Tuning a nanobody against the ribonuclease VapC

The starting design is a 120-residue nanobody that sits against the bacterial ribonuclease VapC using its three CDR loops and part of its framework.

Starting nanobody: QVQLQESGGGLVQPGGSLRLSCTASESPAILVVMGWYRQISGKERELVARILIENGGTDYSDSVKGRFTITRDNTKNTVYLQMNSLKRGDTAVYYCNANIRSGSKWRPIWGQGTQVTVSS

VapC target: MGASFESADAVIHLDTSFLIRALLPGSSQREQLRTWAGANETITMSSVAWTEFLCGPLDARAASLAATLVDRRLDFTTEMAEVAARLFNVTGRRRNSMTDCMIAAAAIAEDTAIATGNLRDFSRFEEHGLALL

Predicted structure:
């Protein structure tokens, strides 16, 4: 049991906005991904966030790069669905928040932290168990 | 288990200043991010300021930018929120938050809250 031994890889969960911004040359998100890669951190996304990303206007080069930057894409499970519903209900049942609830739920269920370009969209979930980077 | 202890809240007149502090207990878990949220009565808890422990990077909400400053003292596992030019709208319970890592797993932890009241 050693929370202090650094060879244990952290697992970092990206939301859609972080990945989009990381594709921009010179962005702080790209530099952050480079730092995490150098530290052998595992980069994950939920299938929900991955779907949202792929629905954007991507050229083939950007899609290919994004696929190489994300180490694991996580299936959305029934447990995650139950967490997402709880988040939706306790945060006011806001229209158009379901995707964010699902993304946050995947991170909570996996005990991972979200890296996002939209801190305000996800900070409301922190009191309900979400860790943000 | 990591525990957060806040202090420094109180009553202050508009235009005044307060300094909040938050100390994390000793733990084998790695502190990654510490920060402050606030809950204005009748509203959801909202981010105020946060600091990344490794590199000192900060994020502030727009409503406090330029007035509040978050700093850290890693020798004491402590972060501070210097709140200047306080307004009545800053009245809230202020909660310390930390995101900690143990191995590959992350979780948020929260303090008990400290009241800040800005009134004449």
């Amino acid at each position: 049991m050693g929370a202090s031994f650094e060879s244990a890889d952290a697992v970092i969960h990206l939301d859609t906005s972080f990945l989009i911004r990381a594709l921009l040359p010179g962005s702080s998100q790209r530099e952050q991904l480079r730092t995490w890669a150098g530290a052998n951190e595992t980069i994950t996304m939920s299938s929900v966030a991955w779907t949202e990303f792929l629905c954007g206007p991507l050229d083939a080069r950007a899609a290919s790069l994004a696929a190489t930057l994300v180490d694991r894409r996580l299936d959305f499970t029934t447990e995650m669905a139950e967490v997402a519903a709880r988040l939706f209900n306790v945060t006011g049942r806001r229209r158009n928040s379901m995707t964010d609830c699902m993304i946050a739920a995947a991170a909570i269920a996996e005990d991972t932290a979200i890296a996002t370009g939209n801190l305000r969209d996800f900070s409301r979930f922190e009191e309900h168990g979400l860790a943000l980077l | 288990q990591v525990q957060l202890q806040e202090s420094g809240g109180g009553l202050v007149q508009p235009g005044g200043s307060l300094r909040l502090s938050c100390t994390a207990s000793e733990s084998p878990a790695i502190l990654v991010v510490m920060g402050w949220y606030r809950q204005i009565s009748g509203k959801e808890r909202e981010l105020v300021a946060r600091i990344l422990i490794e590199n000192g990077g900060t994020d502030y909400s727009d409503s406090v930018k330029g007035r509040f400053t978050i700093t850290r003292d890693n020798t004491k596992n402590t972060v501070y929120l210097q709140m200047n030019s306080l307004k009545r709208g800053d009245t809230a319970v202020y909660y310390c938050n930390a995101n900690i890592r143990s191995g590959s797993k992350w979780r948020p932890i929260w303090g008990q809250g400290t009241q800040v009241t800005v009134s004449s």

All structures and binding effects here are computed, and none is measured. Numbering runs sequentially along each chain, without an antibody scheme.

In CDR3, the binder's W106 lies against target A10, T112, A113 and L133, while its P108 rests on target G129, L130 and A131. Binder V33 in CDR1 also meets target L133, and binder R50 and D59 in CDR2 meet target L119. The framework's Y37, R45 and W110 cover target S123, E126 and E127. Each mutant is made from, and compared with, the best design so far, called the parent.

Does R50W together with W106Y improve binding to VapC? No, it makes predicted binding far worse. In the parent, R50 hydrogen bonds to the target backbone at L132 and L133, and W106 does so at V11 and D111. Tryptophan cannot reproduce arginine's array of donors, and tyrosine adds a hydroxyl near nonpolar side chains. The mutant cannot be placed reliably, and either replacement could be responsible.

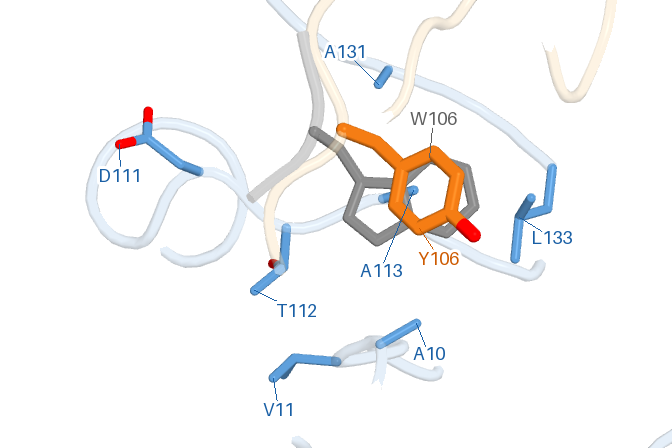
W106Y is overlaid on the parent's pose near target A10, A113 and L133, with the old side chain gray, the new one orange and target residues blue. Each close-up shows one of several predicted models, with close polar atoms joined by dashes; the discussion ignores those that don't recur across predictions.

Can you tell me if W106F compromises binding? It doesn't; it strengthens predicted binding, and this mutant becomes the parent. Phenylalanine gives up the hydrogen bond to target V11 and touches I12 in place of A10, but keeps T112, A113, L133 and the backbone pairing with D111. The smaller, wholly nonpolar ring may fit this largely hydrophobic patch more comfortably.

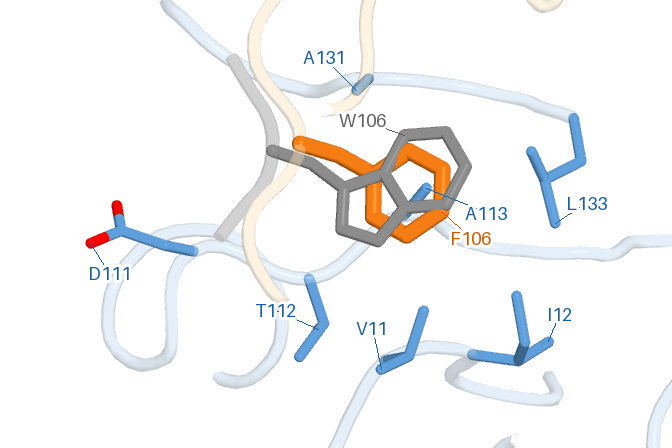
W106F is shown with target I12, D111, T112, A113 and L133.

True or false: does N99W make the nanobody a weaker binder? True, it is predicted to become far weaker. The parent's N99, in CDR3, touches target A131 and hydrogen bonds to E126 and the backbone of L132. With tryptophan, no dependable binding arrangement emerges. A large ring probably lacks room so close to the target's backbone.

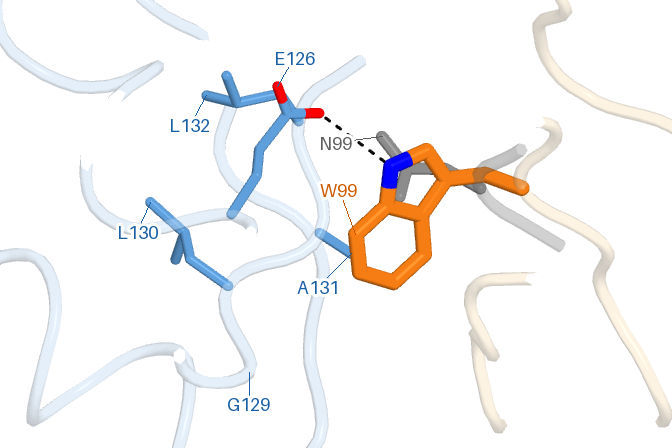
N99W is shown with target E126, A131 and L132.

Is the mutant with E54R and F106W better, worse or the same as the parent? Far worse, by prediction, with no trustworthy placement. Binder E54, in CDR2, only grazes target T35, and arginine reverses its charge. Restoring tryptophan at 106 undoes the earlier gain, but the starting design does dock with that residue, so the charge reversal may add to the damage.

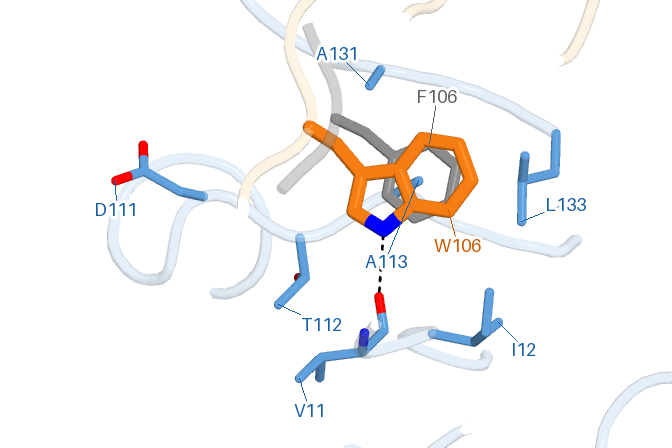
F106W is shown with target I12, T112, A113 and L133.

Does the mutant with F106Q and P108L bind more tightly than the parent? No, it is expected to bind far less tightly, and its position becomes uncertain. Glutamine puts a polar amide where the ring meets target I12, A113 and L133. Leucine removes a proline that covers target G129 to A131 and probably stiffens CDR3. Either loss could be costly.

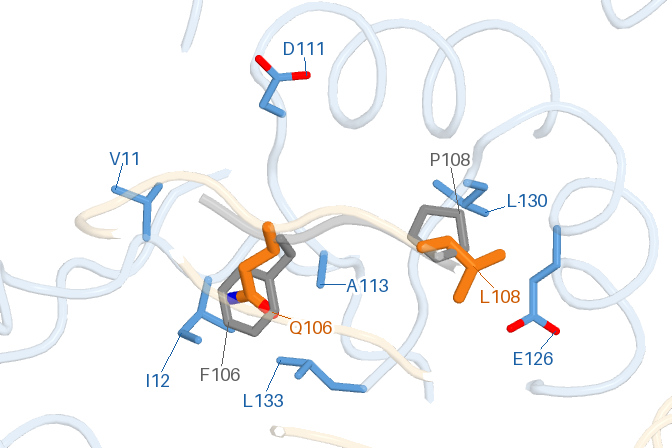
F106Q and P108L are shown with target I12, A113, L130 and L133.

Does E54Q together with S104Y improve binding? No, it makes modelled binding worse. Binder Q54 loses the faint contact with target T35. In CDR3, Y104 only skims target D9 to V11 and D111, much as serine does, so the added bulk buys no firm packing. These marginal contacts do not explain the decline.

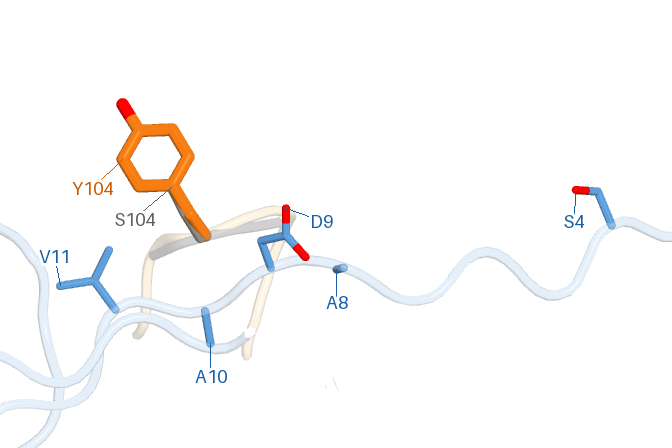
S104Y is shown with target A8, D9, A10 and V11.

Can you tell me if L52F with R101L compromises binding? Yes, predicted binding is severely compromised. The parent's R101, in CDR3, forms a salt bridge with target E41, which leucine cannot make, while its L52, in CDR2, just brushes target L133. No reliable complex emerges, and the lost charge cannot be separated from the added bulk at 52.

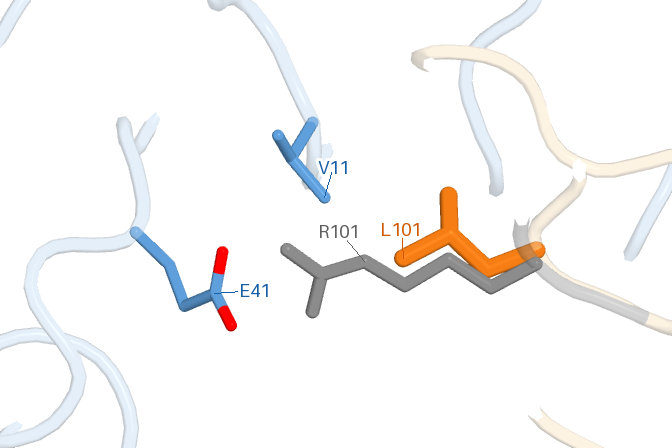
R101L is overlaid on the parent's pose near target V11 and E41.

True or false: does V33P weaken the binder? True, it is computed to be weaker. Proline still rests against target L133, but binder Y37 loses its contact with target S123, and binder N99 loses its hydrogen bond to target E126. Proline restricts the backbone and lacks an amide hydrogen, so it may shift neighbouring parts of the binding face.

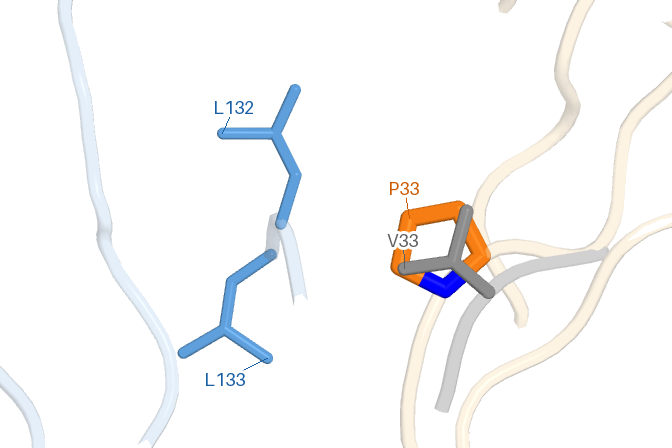
V33P is shown with target L132 and L133.

Is the mutant with R50K and F106T better, worse or the same as the parent? Far worse in the prediction, which finds no convincing placement. Lysine keeps the charge at 50 but may miss arginine's hydrogen bond to the backbone of target L133. Threonine is probably too small to cover the patch under F106. Both changes affect residues that hold target L133.

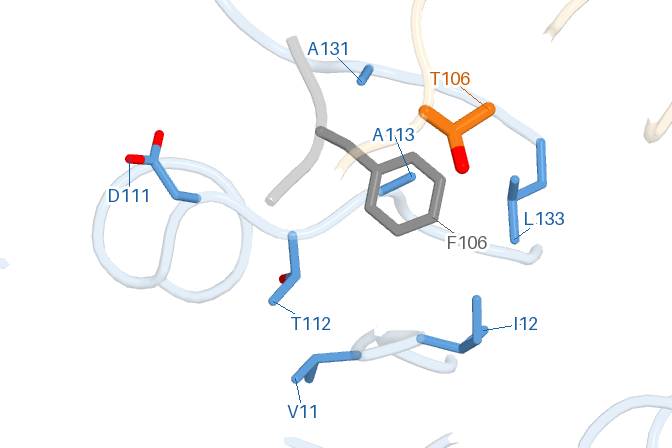
F106T is shown with target I12, T112, A113 and L133.

Does the D59L mutant bind more tightly than the parent? No, it is predicted to bind far less tightly. Binder D59 lies against target L119, so leucine might seem a natural partner, yet the mutant has no dependable docked position. That contact does not explain the result. Aspartate may help organise CDR2 or balance nearby positive charge.

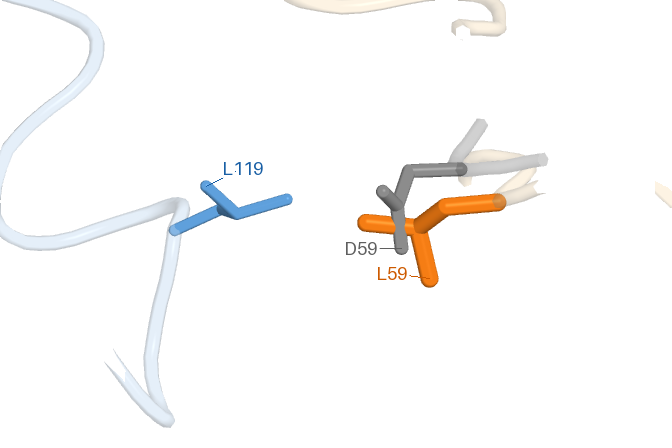
D59L is shown with target L119.

Does F106W together with R107L improve binding? No, it makes computed binding far worse and leaves the placement unresolved. Binder R107 only brushes target A131, though its charge or its influence on the loop could still matter. Tryptophan again displaces the preferred ring from target I12, T112, A113 and L133, so the cost of R107L alone is unknown.

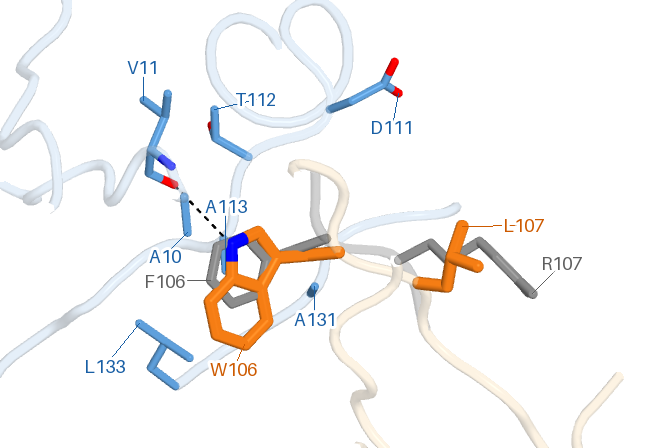
F106W and R107L are shown with target A10, A113, A131 and L133.

Can you tell me if M34R with N99A compromises binding? It doesn't; predicted binding strengthens, and both replacements pass into the parent. Alanine gives up asparagine's hydrogen bonds and only grazes target A131 and L132, but binder N97 now hydrogen bonds to target E126. A small residue may let this region settle, consistent with tryptophan's poor showing. Position 34, in CDR1, has no stable target contact before or after, but could contribute indirectly.

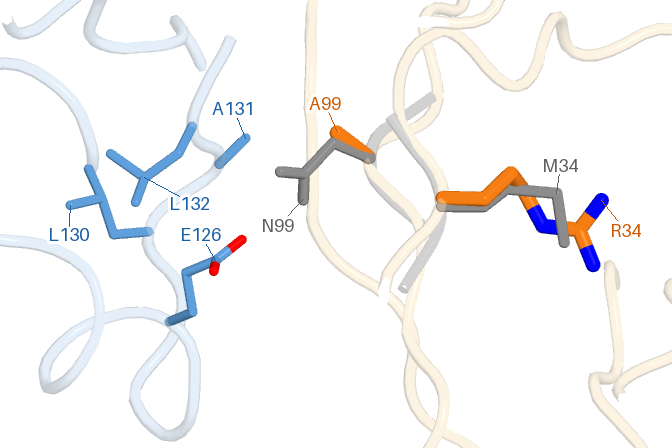
N99A and M34R are shown with target E126, A131 and L132.

True or false: do S104L and F106R make a weaker binder? True, it is expected to be far weaker, with no credible placement. In this parent, F106 lies on target A10, T112, A113 and L133, where burying arginine's charge would probably be expensive. Leucine also adds bulk where S104 skims target A8 to V11, and may share the blame.

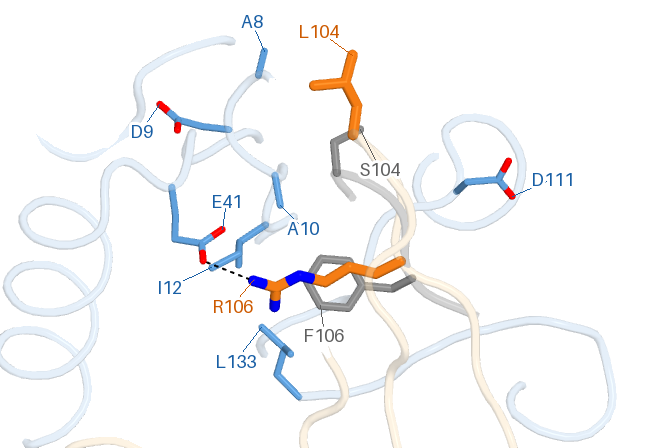
F106R and S104L are shown with target A8, A10, D111 and L133.

Is the mutant with D59S and K105L better, worse or the same as the parent? Worse, as modelled. Serine keeps only a faint contact with target L119. In CDR3, L105 still touches target D111 but lacks lysine's hydrogen bond to the backbone of target E110. Binder R50 gains a bond to the backbone of target L132, which apparently does not offset these losses.

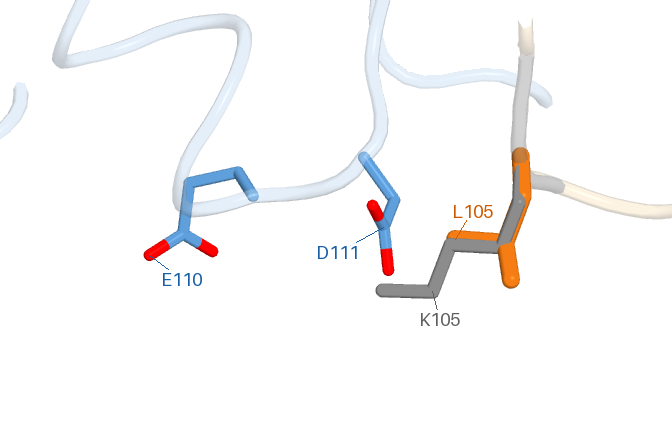
K105L is shown with target E110 and D111.

Does the mutant with R50K and F106I bind more tightly than the parent? No, far less tightly in the prediction. Isoleucine keeps the backbone pairing with target D111 and touches A113, but loses A10, T112 and L133. Lysine stays on target L119 and trades the bond to L133 for a salt bridge with E126, which loses its bond to binder N97. The new charge pair seems a poor exchange for so much lost contact.

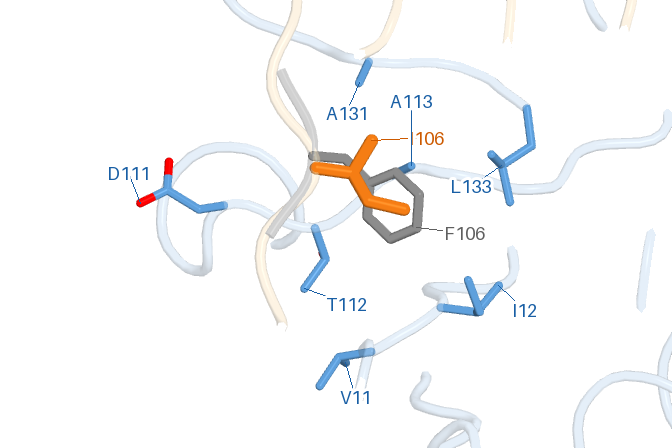
F106I is shown with target D111, T112, A113 and L133.

Does G56D improve binding? No, it is predicted to be roughly neutral, and the parent keeps glycine. Neither residue at this CDR2 position makes lasting contact with VapC. The salt bridge between binder E44 and target R94 disappears without evident cost, suggesting that it contributes little.

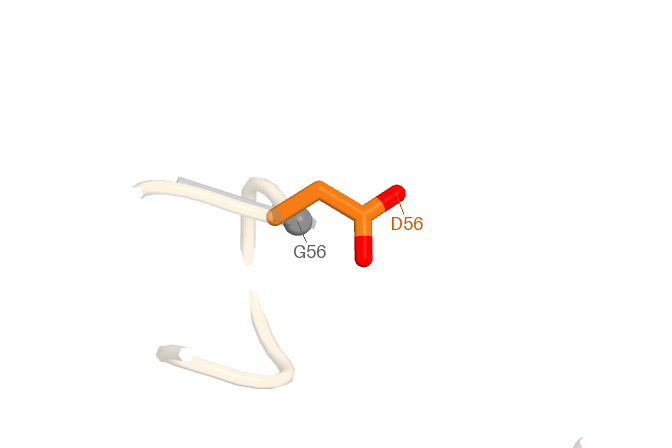
G56D is shown with no target residue close enough to draw.

Can you tell me if D59Y with S104F compromises binding? Yes, modelled binding is compromised. Tyrosine keeps the contact with target L119, and phenylalanine settles against target A8, which serine only grazes. Binder L47 gains contact with target S123, and binder R50 with target L132, but binder W110 loses its hydrogen bond to the backbone of target E126. The added packing may come at the price of a less favorable overall fit.

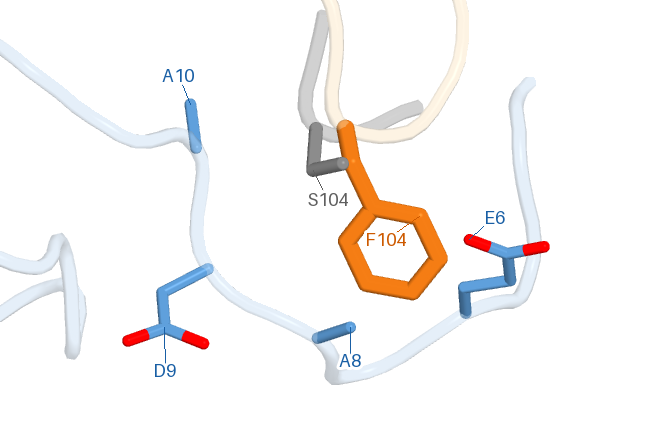
S104F is shown with target E6, A8, D9 and A10.

True or false: do L52I and S104G make a weaker binder? False, it is predicted to become stronger, and both replacements are kept. Position 52 has no persistent target contact in either design, glycine skims target A8 to V11 as serine does, and binder R101 stops touching target A10. The contacts do not explain the gain. Glycine may ease a turn in CDR3, or isoleucine may steady CDR2.

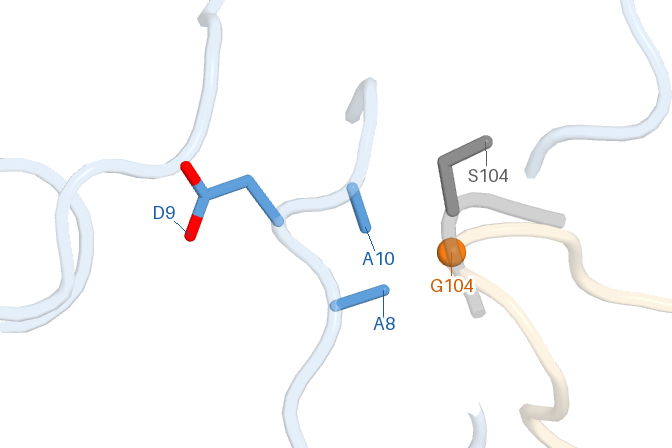
S104G is shown with target A8, D9 and A10.

This last mutant is the best overall, carrying M34R, L52I, N99A, S104G and W106F. It is predicted to bind far better than the starting design, and its interface is modelled with confidence.

Final nanobody: QVQLQESGGGLVQPGGSLRLSCTASESPAILVVRGWYRQISGKERELVARIIIENGGTDYSDSVKGRFTITRDNTKNTVYLQMNSLKRGDTAVYYCNAAIRSGGKFRPIWGQGTQVTVSS

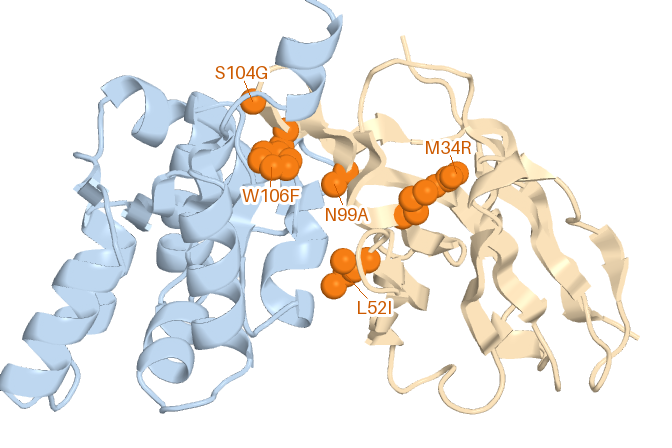
The final complex shows VapC in pale blue and the nanobody in pale orange, with side chains that differ from the start as orange spheres.

The predictions favor phenylalanine at binder position 106, covering target A10, T112, A113 and L133 while its backbone pairs with target D111. This is the only gain traced to a single replacement. Tryptophan does less well, and every mutant with a polar, charged or branched residue there fares far worse, though each carries a second change. Small residues appear to suit binder positions 99 and 104, with the caution that their gains arrive alongside M34R and L52I.

Around that ring, the favored binder keeps arginines at 50 and 101 to reach the target's backbone and E41, valine at 33 against target L133, aspartate at 59 against target L119, lysine at 105 beside target D111, and proline at 108 over target G129 to A131. Its framework Y37, R45 and W110 hold target S123, E126 and E127, although their replacement is untested. The predictions argue against bulk at 99, proline at 33, leucine at 59 and probably large side chains at 104. On this surface they favor a compact fit with the key polar groups preserved over extra hydrophobic bulk.